A binder for this site on HisH, a subunit of bacterial imidazole glycerol phosphate synthase, has to satisfy two kinds of chemistry at once. Aromatic and aliphatic side chains offer surface to bury, but they lie among lysines, arginines and serines that need polar partners when water is pushed aside.

Target sequence: MAATRTTWWRRSSRPLRGRSPRRVTVTAALTRSRPPKACCEVTVGAPSHVPPRVAVVDYGMGNLASVAKALARSGADVRVTQSAAEVRGAAGVVLPGVGAFGDAAARLEQTGLGAVVLERIAAGTPFLGVCLGLQLLFESSSEGGRRPGLGVLGGTVELLPTDLKVPHIGWNDLEWGPAGAGMARGLPAPAIVYFVHSYAALPTDPAVVAATTDYGGRVVAAVARDNVWAVQFHPEKSSAVGLQLLGNFVATIRQEAGLS

Starting design, an 88-residue minibinder: MNLKWKEDFDTEEEFARAYGKAWNKELEEEMIAEGNAGTAKEILREQAEPMADAATEDAILDIGEDFTEEEQEEIKDIVLEGMEEYLQ

Predicted structure:
Amino acid sequence: MAATRTTWWRRSSRPLRGRSPRRVTVTAALTRSRPPKACCEVTVGAPSHVPPRVAVVDYGMGNLASVAKALARSGADVRVTQSAAEVRGAAGVVLPGVGAFGDAAARLEQTGLGAVVLERIAAGTPFLGVCLGLQLLFESSSEGGRRPGLGVLGGTVELLPTDLKVPHIGWNDLEWGPAGAGMARGLPAPAIVYFVHSYAALPTDPAVVAATTDYGGRVVAAVARDNVWAVQFHPEKSSAVGLQLLGNFVATIRQEAGLS
Amino acid sequence: MNLKWKEDFDTEEEFARAYGKAWNKELEEEMIAEGNAGTAKEILREQAEPMADAATEDAILDIGEDFTEEEQEEIKDIVLEGMEEYLQ
């Protein structure tokens, strides 16, 4: 294994450091934001010898590999799974998703995994929703016609109320509220993360708003209540900031296991 | 992304380049799914640097080795090359 991974560029004296031509756009500079480099020293809590089982719910929508890898890096025993039994048995549950709200809601119903997610949330299992997984927690979305969500949190999902271009695509700053203290632990200020969405949550209870971002107005970027966390951005695509946030989630799972 | 480090690639350089291509492909597909087919590649060019950081960190997780900061920058340069190849 190791011998097949050795490359000439890993030796620091190789021309690889002389770099290949980099594409330089006419605008040359990144216009929005870039993640802070090297300022995020992720301190993974001392892993136990028994890593916590985390189920990443695979209902057929989303790019699950990067989320799974980042969680595993933080010391979780990750199962990307369509199995209700594996989700029920997990110490933590992650609901990912990209694409249309109605399609995701229909797949969760067809697979029965939506009901299992609700059971785990009600049981107090640490839960993380990512992107569409945040939106699915609300009562409904207007995307593609009014469709019901899981109804874990009060409120709706509506088209971004902005004069700026929709979808919101790019790196943007987070502004943390009190509900976000656990998520924000060890993150730089500002924390800069990657967004790609056209709809946003409008919670009825402002106490659940963990973070906001500015995109032609205030946009909910994260929510938290009890065992439920969710983010509108993609931590798996947000570099060191996103990896730290996923590590913070895994840490809550370890804390729950240790307290029982 | 469906890249298999040890099965499909002989070197970390080959893997990193392919990873950059696949990363941009996945990002473009997500932008199109949100209704932004017309400007997706322009956005990919504008955000290449922070995206290369993210893609490099993700690729390194698959390789499973500890890299120095300098080595990670070298991997990032190759990831950027792959991302640029996608855009051509």

All structures and binding effects described here come from computation rather than from measurement at the bench.

At the start, the binder's helix 1 reaches target Lys237, Tyr194 and Ser198, among others, while helix 2 runs past target Trp171, Ser239 and Lys69. Each variant is made from the incumbent, the best design so far, and judged against it.

Does p.Ala54Asn disrupt the binder's association with the target?

Prediction: Yes, association is severely disrupted. In helix 2, Ala54 rests against target Lys237 and Ser239, whereas asparagine lies against target Trp171 in a shifted pose. Binder Glu34 and Glu57 lose backbone-mediated hydrogen bonds to target Ser198 and Ala240, respectively, and binder Asn36 leaves target Ile169. A larger, polar side chain probably fits poorly where the methyl group sits, unsettling distant contacts. Alanine stays.

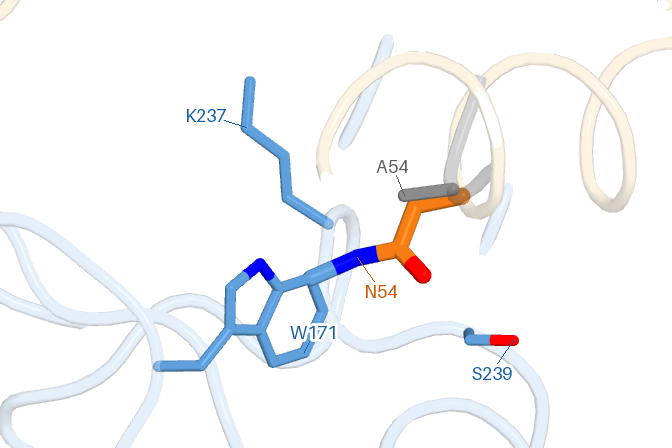
The p.Ala54Asn site, with the old binder overlaid on the new pose, shows the old side chain in gray, the new in orange, and target Trp171, Lys237 and Ser239 in blue. These views use one predicted model apiece and draw its polar contacts as dashes; the text follows the consensus of the predictions, so the two can differ.

What's the likely effect of p.Phe67His?

Prediction: Likely no real change. Neither ring makes a lasting contact with the target from this binder loop, which may be why the added polarity matters little. The incumbent stands.

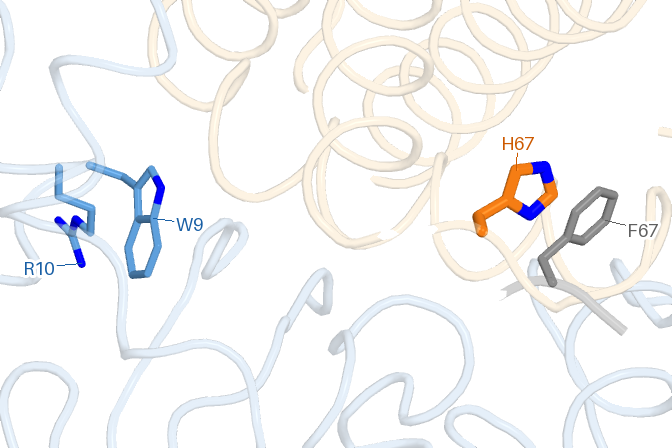
Mutation p.Phe67His is shown with target Trp9 and Arg10.

After p.Glu81Arg, does the binder attach to the target better than before?

Prediction: No, about as before. The charge reverses at a helix 3 position where neither side chain steadily engages the target. Binder Pro50 meets target Trp9 as the pose moves, without evident benefit, and Glu81 is retained.

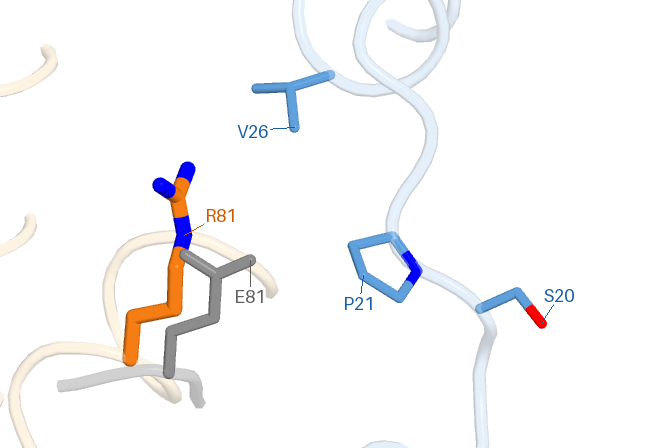
Mutation p.Glu81Arg appears with target Ser20, Pro21 and Val26.

Does p.Ile78Leu disrupt association with the target?

Prediction: No, association is essentially unaffected. This helix 3 mutation moves a branch point while preserving size and hydrophobicity, and neither isomer has a stable target partner. It is not carried forward.

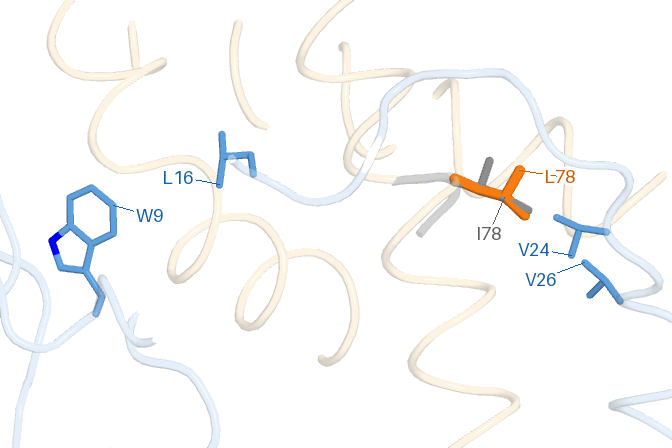
Target Trp9, Leu16, Val24 and Val26 are drawn with p.Ile78Leu.

What's the likely effect of p.Pro50Leu?

Prediction: Binding likely stays much the same. Both residues lean on target Trp171 from helix 2, so either nonpolar side chain seems adequate. Elsewhere, binder Phe67 and Glu74 gain contact with target Trp9, while binder Glu57 loses its packing against target Ser239 and its hydrogen bond to the target Ala240 backbone. These changes may offset each other. Proline remains.

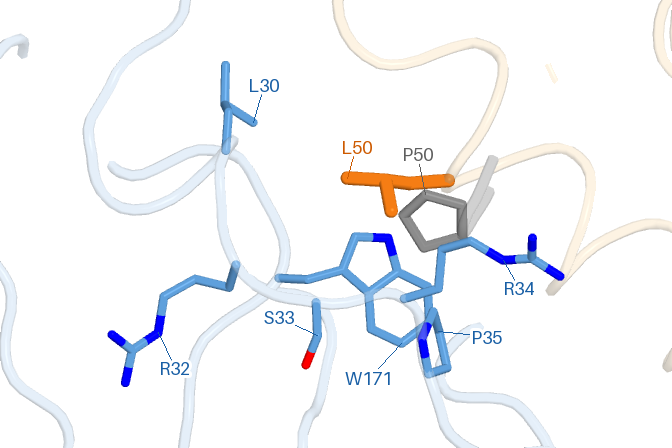
This view of p.Pro50Leu includes target Trp171, Leu30 and Arg34.

Could you say whether the binder attaches better after p.Leu27Asn?

Prediction: No, it attaches less well. From helix 1, Leu27 nestles against target Tyr194 and Lys237. Asparagine hydrogen-bonds to the lysine but gives up that packing. Binder Glu26 also loses its salt bridge to target Lys237, binder Met51 leaves target Trp171, and binder Glu30 switches its hydrogen bond from target Asn63 to His234.

Lysine has a long hydrocarbon stem beneath its charge. Together with a tyrosine ring, that stem plausibly makes a surface better served by leucine than by an amide. The incumbent keeps Leu27.

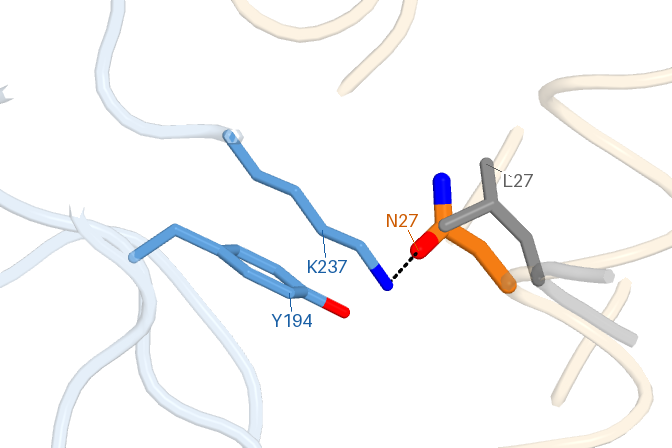
Mutation p.Leu27Asn is shown with target Tyr194 and Lys237.

Does p.Asn36Ala disrupt the binder's association with the target?

Prediction: No, association is promoted. Asn36, in the loop after helix 1, touches target Pro167 and Ile169; alanine keeps only the proline contact. Neither target side chain can hydrogen-bond to an amide, so a methyl group may avoid the cost of stripping water from an unpartnered polar group. The contacts alone do not establish the cause. This variant becomes the incumbent.

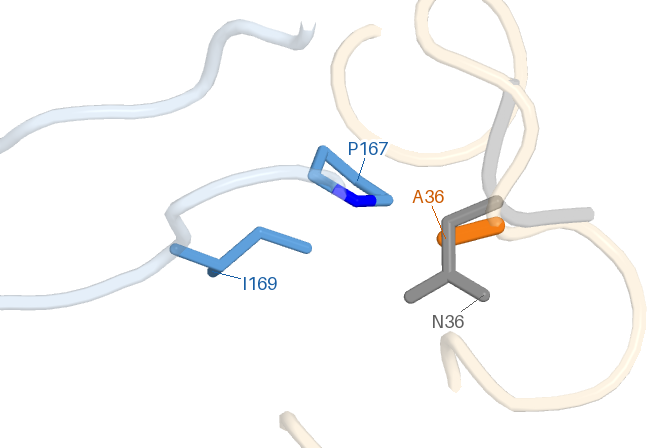
The old binder is overlaid on the p.Asn36Ala pose, with target Pro167 and Ile169.

What's the likely effect of p.Tyr19His?

Prediction: Likely little difference in binding. Tyr19 in helix 1 hydrogen-bonds to target Lys69, which the shorter histidine only grazes. Among other rearrangements, binder Glu34 gains a hydrogen bond to target Ser198 while binder Glu26 loses one to target Ser66. The tyrosine's bond appears dispensable or compensated, but histidine offers no advantage and is set aside.

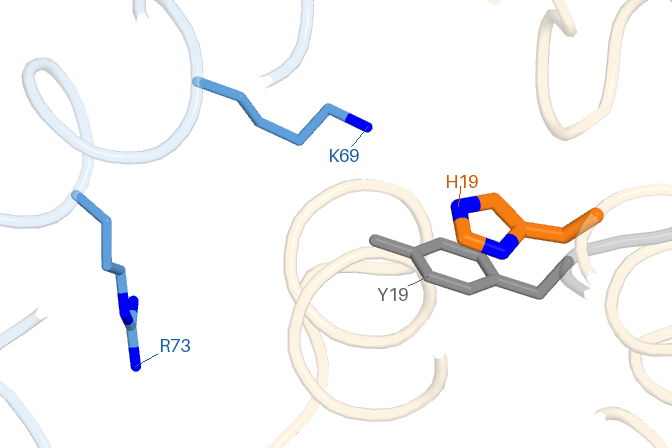
Target Lys69 and Arg73 are drawn with p.Tyr19His.

After p.Glu57Asp, does the binder attach better than before?

Prediction: No, it attaches less well. Glu57 in helix 2 both packs against target Ser239 and hydrogen-bonds to it. Aspartate, a methylene shorter, preserves the charge and the bond but loses the packing. Binder Glu26 also loses its bond to target Ser66 and its packing against target Lys237.

New contacts from binder Pro50 to target Trp8 and Trp9, and from binder Ala54 to target Ser239, do not make up the difference. Reach seems to matter here, and glutamate stays.

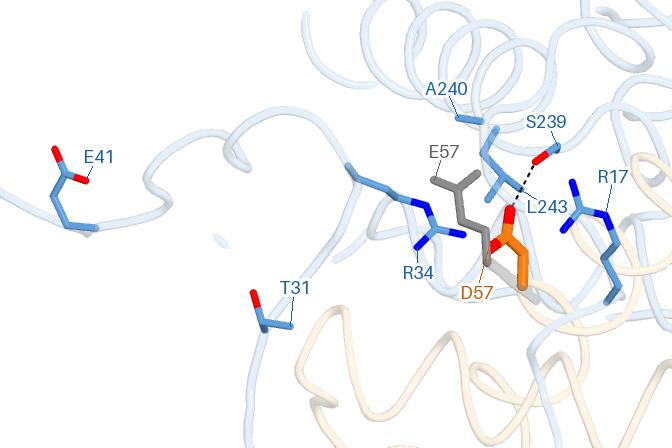
This view of p.Glu57Asp includes target Ser239, Ala240 and Leu243.

Does p.Ala48Leu disrupt association with the target?

Prediction: No, association is about the same. Although helix 2 supplies much of the interface, neither residue at this position holds a target contact. The extra hydrocarbon apparently finds nothing useful to cover, and the incumbent is unchanged.

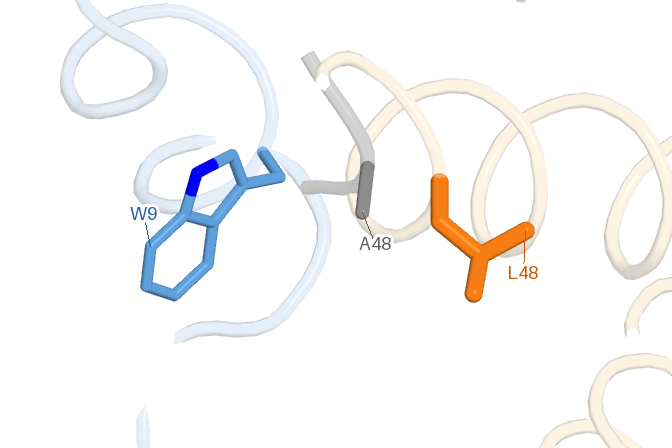
Mutation p.Ala48Leu appears with target Trp9.

What's the likely effect of p.Met51Asn?

Prediction: Likely a gain in binding. In the incumbent, Met51 of helix 2 lies against target Tyr194; asparagine instead hydrogen-bonds to target Trp171. Binder Glu30 also escapes the like charge of target Glu236 and settles against target His234 with a hydrogen bond, although binder Asp58 loses its salt bridge to target Lys69.

Even a largely hydrophobic residue such as tryptophan has polar groups for an amide to pair with. The gain may come from that pairing, from the relieved repulsion, or from both. Asn51 joins Ala36 in the new incumbent.

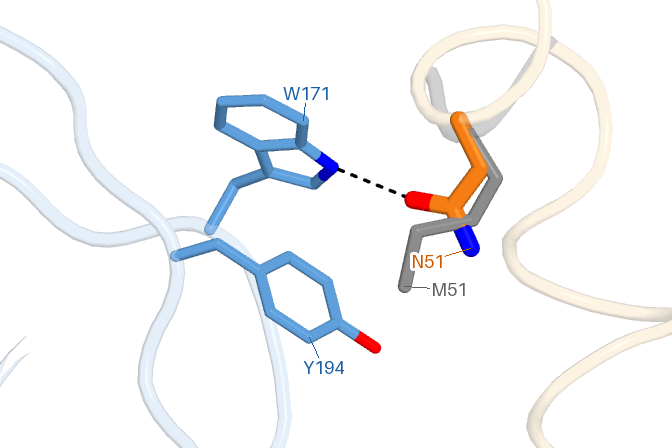
The old binder is overlaid on the p.Met51Asn pose, with target Trp171 and Tyr194.

Could you say whether p.Gln72Trp makes the binder attach better?

Prediction: No, it attaches about as before. Gln72 in helix 3 has no persistent partner, whereas tryptophan reaches target Trp8 and Arg34. An indole suits aromatic and cationic neighbours, so the contacts leave the lack of gain unexplained. Glutamine is retained.

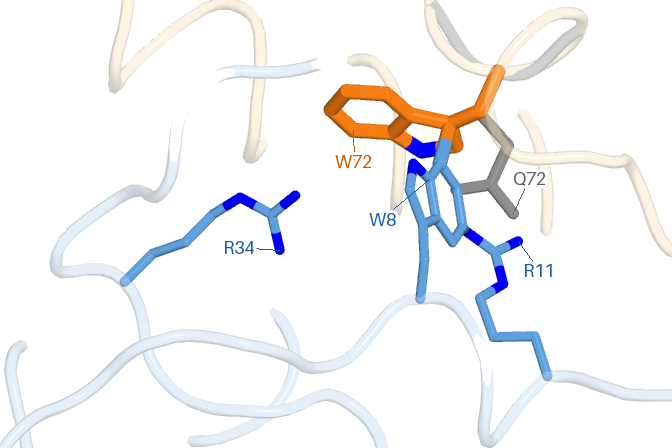
The old binder is overlaid on the p.Gln72Trp pose, with target Trp8, Arg11 and Arg34.

Does p.Met31Phe disrupt the binder's association with the target?

Prediction: No, association is effectively unchanged. Met31 in helix 1 touches target Ile169, and phenylalanine extends that contact to target Tyr194 and Val196. The patch accepts either hydrophobic residue, and methionine, which stays, may already provide most of the available benefit.

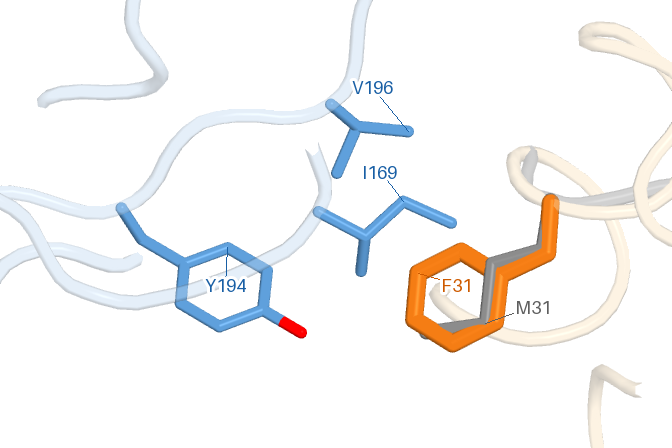
The old binder is overlaid on the p.Met31Phe pose, with target Ile169, Tyr194 and Val196.

What's the likely effect of p.Phe67Val?

Prediction: Likely no real change. Like phenylalanine and histidine, valine finds no steady hold on the target from this loop. Binder Asp62 stops packing against target Lys69 at no apparent cost. The mutation is not adopted.

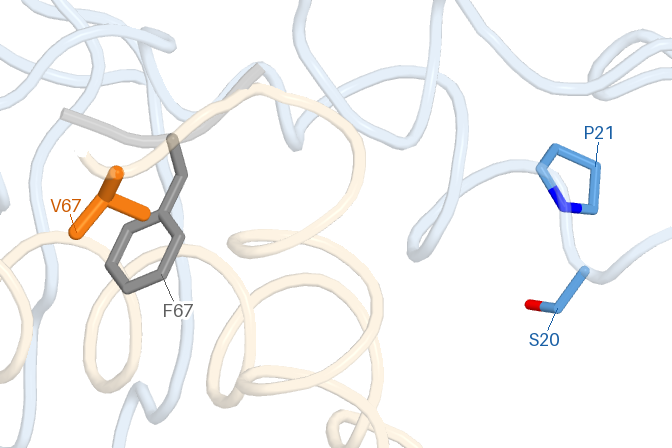
Target Ser20 and Pro21 are drawn with p.Phe67Val.

After p.Leu61Met, does the binder attach to the target better than before?

Prediction: No, about as well as before. Leu61 in helix 2 rests on target Arg73, and methionine keeps that contact while also reaching target Leu243. The cost of ordering a more flexible side chain may cancel the added packing. Leucine remains.

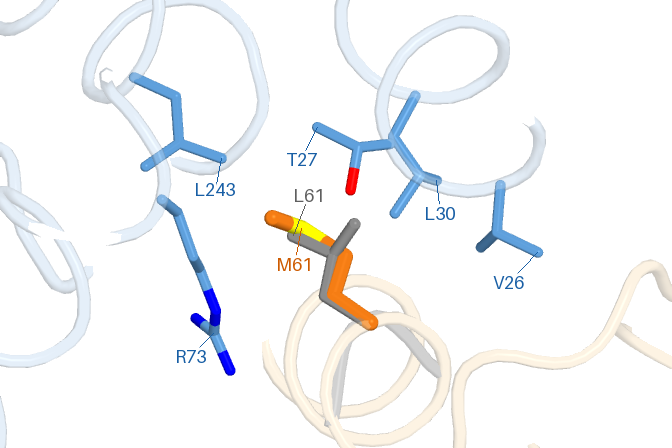
This view of p.Leu61Met includes target Arg73, Leu243 and Leu30.

The best design overall carries p.Asn36Ala and p.Met51Asn. It is predicted to bind far better than the start, and its interface is modelled with confidence.

Final sequence: MNLKWKEDFDTEEEFARAYGKAWNKELEEEMIAEGAAGTAKEILREQAEPNADAATEDAILDIGEDFTEEEQEEIKDIVLEGMEEYLQ

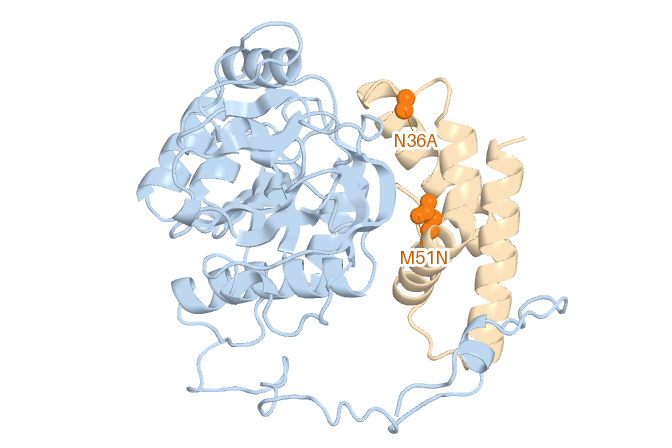
The whole final complex shows the target in pale blue, the binder in pale orange, and the side chains that differ from the start as orange spheres.

Along helix 1, the predictions favor hydrophobic packing flanked by acidic residues. Binder position 27 prefers leucine to asparagine against target Tyr194 and Lys237, and position 31 takes methionine or phenylalanine at target Ile169. In the final model, binder Glu26, Glu30 and Glu34 pair with target Lys237, His234 and Ser198, respectively, although no variant tests them directly. In the following loop, position 36 does better with a small nonpolar side chain beside target Pro167.

Along helix 2, the predictions favor an amide at binder position 51 to hydrogen-bond with target Trp171, a compact alanine at 54, and the length of glutamate at 57 for target Ser239. Binder Asp58 and Asp62, also untested, face the basic patch formed by target Lys69 and Arg73, where position 61 accepts leucine or methionine.

The mutations to avoid are asparagine at binder position 27 or, especially, 54, and aspartate at 57. Those tried at 48, 67 and in helix 3 make little predicted difference. Every variant shifts the modelled pose, so neither movement nor extra contact is a reliable sign of improvement. The better guide appears to be how well a side chain's size and polarity match its particular neighbours on the target.